# Minibinder contacts with a PilX N-terminal domain-containing protein

The target is the type 4 fimbrial biogenesis protein PilX N-terminal domain-containing protein from a Deltaproteobacteria bacterium.

Target sequence: MTAIGLLSIVLLGTAVGADRATRFTEYSKTAATALTLVQDESEQLMAAAAGSAALAAGAHGDASNPITSTGAAGGTYTRTWTVTSNSPTAGLLSINVQVAWNLYGSDYNVNQVVIRCTSAC

Starting binder: SHRERVRAAMREVEEQNRRNKEQFQQHLEETAKAIRESGAGGLDDEEIERMMQQLEKKHEQAQKDLLERQERKLLAQQ

All structures and effects on binding are model predictions, untested by experiment.

## The binder's first helix

T31E replaces binder Thr31, which rests against target Tyr27. Introducing it gives no shift in predicted binding, and the starting design remains the current lead. Glu31 adds a salt bridge to target Arg23, a hydrogen bond to Tyr108 and contact with Phe24. The cost of desolvating a carboxylate may offset these gains.

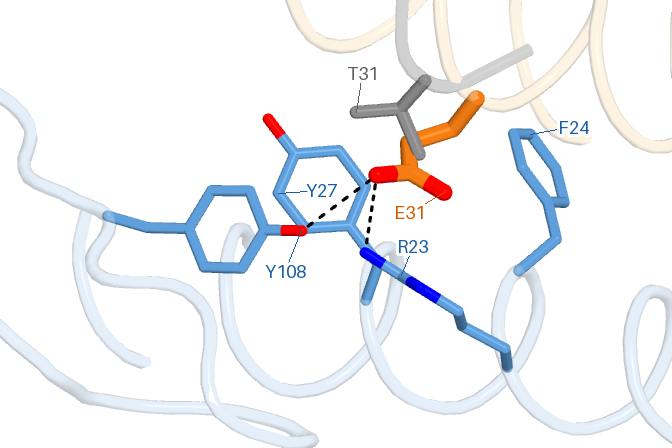
T31E beside target Arg23, Phe24, Tyr27 and Tyr108, with the old side chain gray, the new one orange and target residues blue. The close-ups each come from a single predicted structure, whose polar contacts are dashed; some don't hold up in repeat predictions, and the text doesn't count them.

E12Y replaces binder Glu12, which lies against target Pro88. This variant is predicted to bind more strongly than the current lead and takes its place. Tyr12 keeps Pro88 and reaches target Ile115. An aromatic ring probably suits this nonpolar surface better than a charge, although neighboring binder residues lose some contacts.

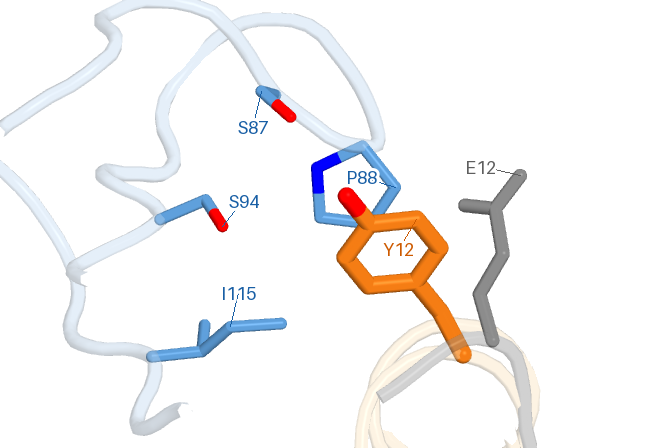
E12Y with target Pro88, Ser94 and Ile115.

L28V shortens binder Leu28, which contacts target Tyr27. The mutation is predicted to benefit binding and is carried forward. Val28 touches the same ring, while distant binder Gln77 gains a hydrogen bond to the backbone of target Cys117 and a few other contacts disappear. These changes do not clearly explain the improvement.

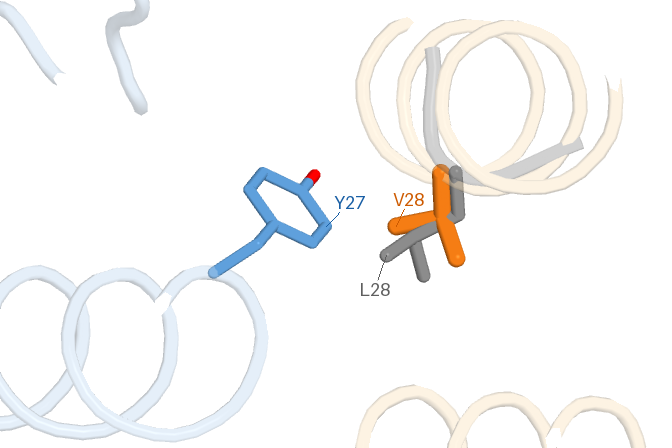
L28V beside target Tyr27.

H27R replaces binder His27, which only grazes target Tyr27. The variant looks like a better binder in the model and becomes the current lead. Arg27 hydrogen-bonds to the backbone of target Asp107 and lies against Tyr108, which binder Thr31 now also touches. A long, positive side chain probably bridges a gap that histidine cannot.

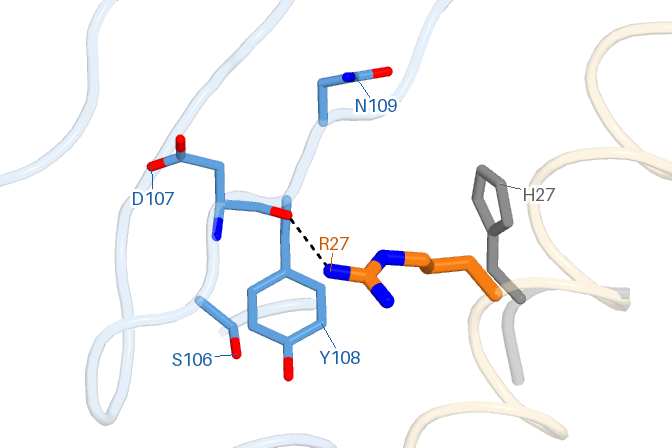
H27R with target Asp107 and Tyr108.

## The connecting loop and flanking helices

D44T alters binder loop residue Asp44, which brushes target Gly17, Arg20 and Ala21. Next to the current lead, the variant is predicted to bind about equally well and is not adopted. Thr44 makes no lasting contact, suggesting that the aspartate contributes little.

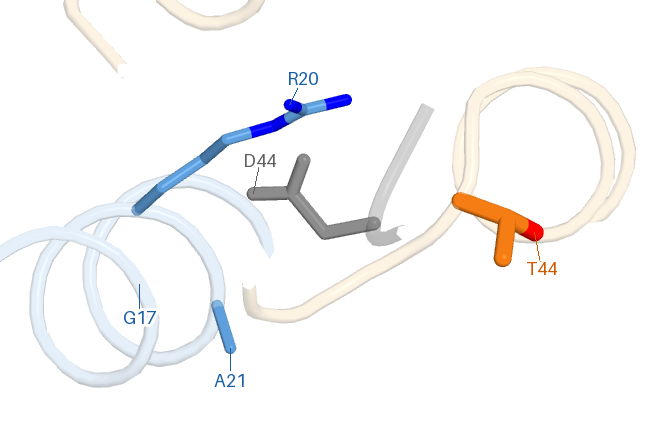
D44T near target Gly17, Arg20 and Ala21.

T31D returns to binder Thr31, now against target Tyr27 and Tyr108. Introducing it brings a decline in predicted binding, so threonine stays. Asp31 hydrogen-bonds to Tyr108 but loses the packing against both rings. Unlike the longer glutamate, it forms no salt bridge with target Arg23, so its charge may go poorly compensated.

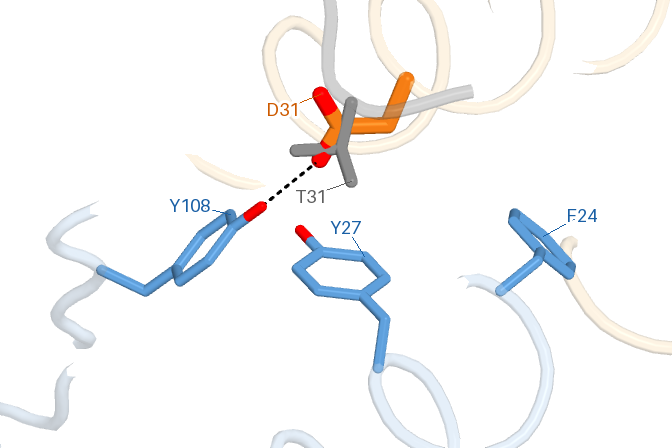
T31D with target Phe24, Tyr27 and Tyr108.

L74V shortens Leu74, which meets target Ile115 from the binder's second helix. This variant is predicted to bind more weakly than the current lead and is dropped. Valine scarcely reaches target Ile115 or Cys117, and binder Tyr12 also loses Ile115. Leucine's length probably helps hold this hydrophobic cluster together.

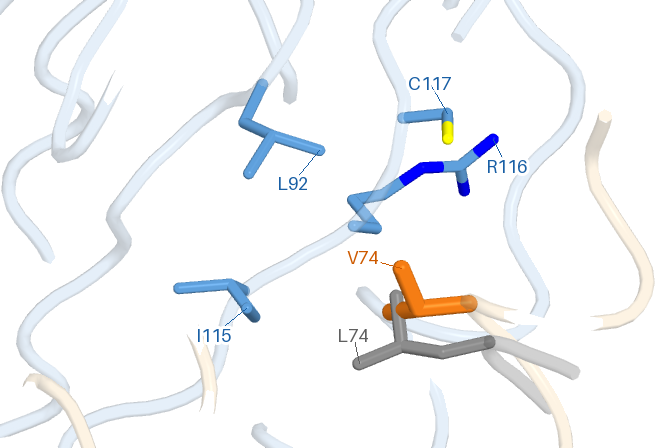
L74V near target Leu92, Ile115 and Cys117.

D44N removes the charge from binder Asp44, at the fringe of target Gly17, Arg20 and Ala21. The mutation is predicted to be neutral and is not kept. Asn44 only skims Ala21, and binder Asp45 loses its salt bridge to target Arg20. As with threonine, the position appears tolerant.

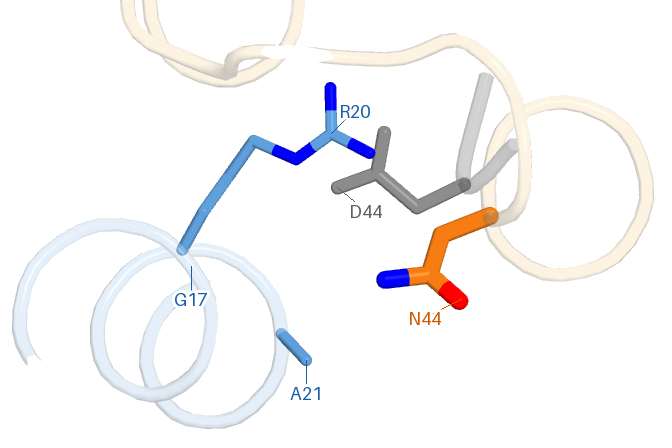
D44N near target Gly17, Arg20 and Ala21.

A9R, R36K and E47D come together. Binder Ala9 lightly touches target Leu92 and Ile115, binder Arg36 grazes target Arg20, and binder Glu47 has no persistent partner. In the model the variant looks neither better nor worse, leaving the current lead unchanged. Arg9 extends across target Leu92, Ile115 and Cys121, while Lys36 and Asp47 remain peripheral. Opposing effects could be hidden within the combination.

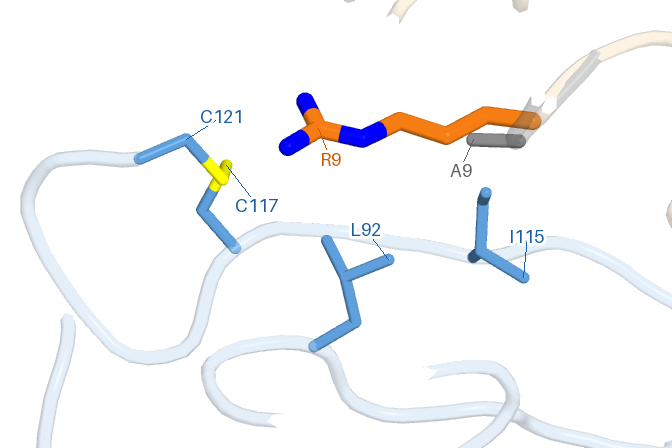
A9R with target Leu92, Ile115 and Cys121.

## Around the target's strand at Asn111 to Ile115

L66M replaces binder Leu66, which sits on target Gln112 and Val114. The variant is predicted to bind about as well as the current lead and is set aside. Met66 additionally reaches target Gln39, Glu43 and Met46, but binder Gln70 loses its packing against Ile115. Contact may be redistributed more than improved.

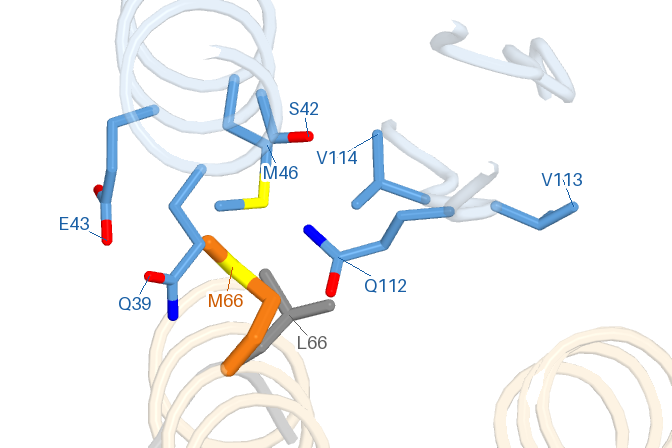
L66M among target Gln39, Glu43, Met46, Gln112 and Val114.

N17F replaces binder Asn17, which touches target Val113 and hydrogen-bonds to its backbone. Introducing it produces no real shift in predicted binding, and it is not retained. Phe17 finds no stable partner, but binder Tyr12 picks up Val113 and binder Gln63 bonds to the backbone of target Asn111. These may compensate for the lost bond.

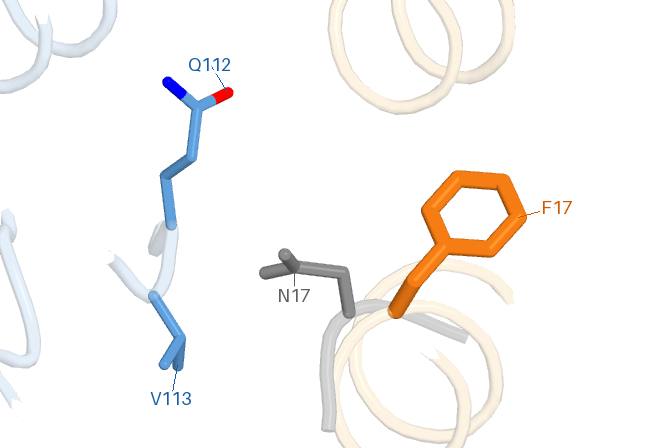
N17F near target Gln112 and Val113.

N20S shortens binder Asn20, which contacts target Asn111 and hydrogen-bonds to its backbone. This variant is predicted to bind more weakly than the current lead and is discarded. Ser20 keeps the contact but not the bond, probably because it is too short to satisfy the strand's backbone.

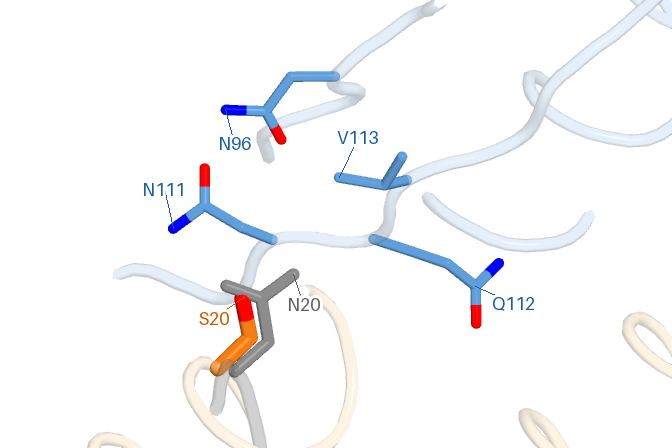
N20S with target Asn111, Gln112 and Val113.

## The target's C-terminus and aromatic patch

A32M, L66S and Q77W are combined. Binder Ala32 touches target Phe24, binder Leu66 covers target Gln112 and Val114, and binder Gln77 meets target Cys117. Together the mutations are predicted to be detrimental, and none is kept. Met32 retains Phe24, and Trp77 spreads from Cys117 to Cys121. Ser66 hydrogen-bonds to Gln112 but gives up Val114, and binder Asn20 loses its backbone bond. Those losses may matter, but no single mutation can be blamed.

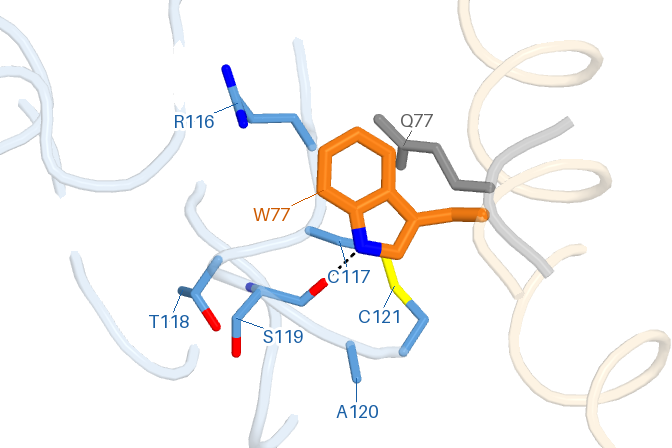
Q77W with target Cys117, Ser119, Ala120 and Cys121.

R5K, N17Q and I35V all alter the binder's first helix. Arg5 has no regular partner, Asn17 bonds to the backbone of target Val113, and Ile35 contacts target Arg20, Arg23 and Phe24. The variant looks like a better binder in the model and becomes the current lead. Lys5 reaches target Cys121, Gln17 disengages, and Val35 keeps Arg20 and Phe24. Binder Ala9, Tyr12 and Thr31 gain target Ile115, Val113 and Phe24, respectively. The helix may seat better, though the credit cannot be divided.

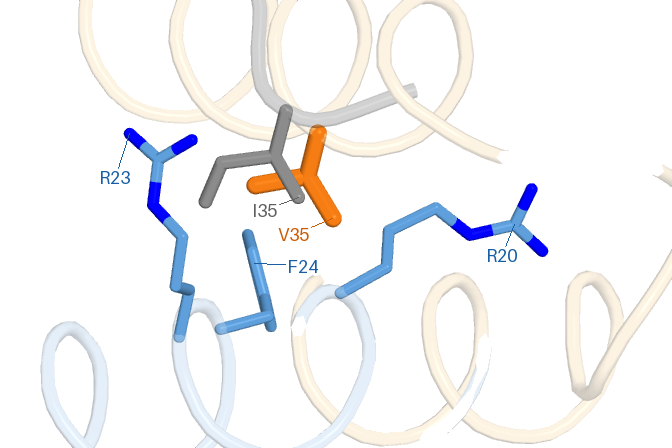
I35V with target Arg20, Arg23 and Phe24.

F24W enlarges binder Phe24, which contacts target Val110. Next to the current lead, the variant is predicted to bind about equally well, and phenylalanine stays. Trp24 adds target Ala31 while binder Leu55 loses it, suggesting an even exchange.

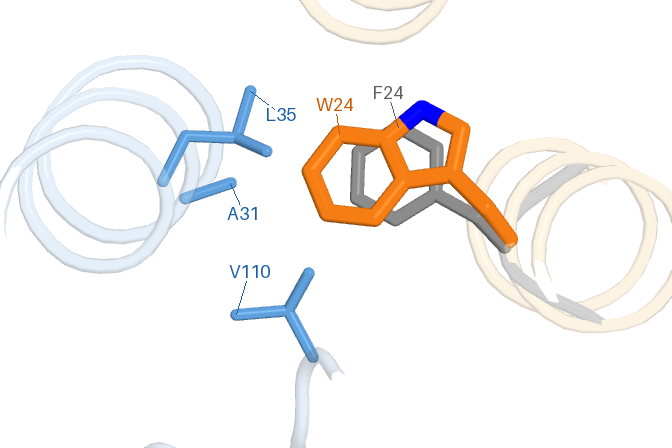
F24W with target Ala31, Leu35 and Val110.

R27K replaces binder Arg27, which lies against target Tyr108 and bonds to the Asp107 backbone. Introducing it leaves predicted binding essentially unchanged, so arginine stays. Lys27 keeps Tyr108 without the hydrogen bond. Reach and positive charge therefore seem to explain the advantage over histidine better than that bond does.

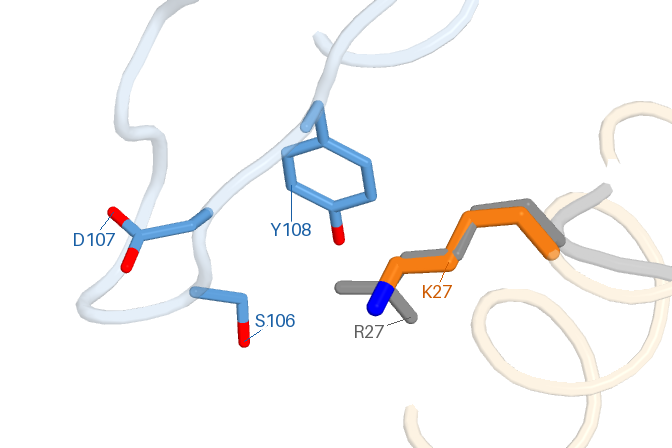
R27K with target Asp107 and Tyr108.

## The whole interface

The best design carries R5K, E12Y, N17Q, H27R, L28V and I35V. It is predicted to bind far better than the starting design, with a confidently modelled interface.

Final binder: SHREKVRAAMRYVEEQQRRNKEQFQQRVEETAKAVRESGAGGLDDEEIERMMQQLEKKHEQAQKDLLERQERKLLAQQ

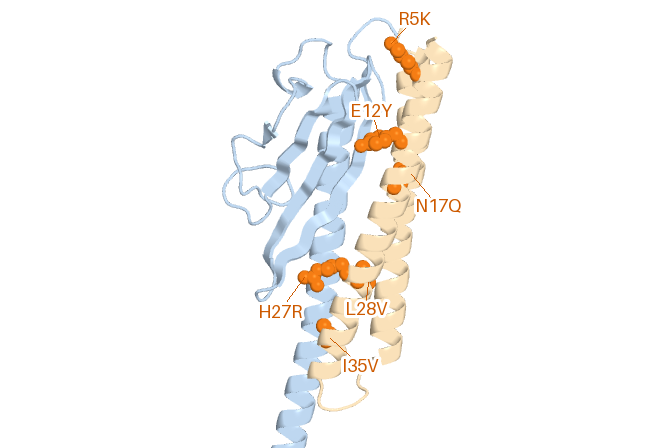
The final complex, with the target pale blue, the binder pale orange and side chains that differ from the start as orange spheres.

The predictions favor nonpolar coverage of target Pro88, Val113 and Ile115, with an aromatic ring at binder position 12 and leucine rather than valine at 74. They favor asparagine at binder 20, bonding to the target Asn111 backbone, and a long, positive side chain at 27 against target Tyr108.

Around target Phe24 and Tyr27, the favored binder has compact residues: Val28, Thr31 and, as part of a combination, Val35. Binder Ile48, Met51 and Met52 complete the cover of Phe24. Either tested aromatic suits binder position 24, and leucine or methionine suits 66. Binder Asp45 and Arg69 form salt bridges with target Arg20 and Glu43, and binder Gln70 bonds to the Ile115 backbone, though none of these is tested by mutation.

The predictions argue against aspartate at binder 31, shortening 20 or 74, and combining A32M, L66S and Q77W. Binder positions 17 and 44 appear tolerant, and extra contacts alone do not reliably improve predicted binding.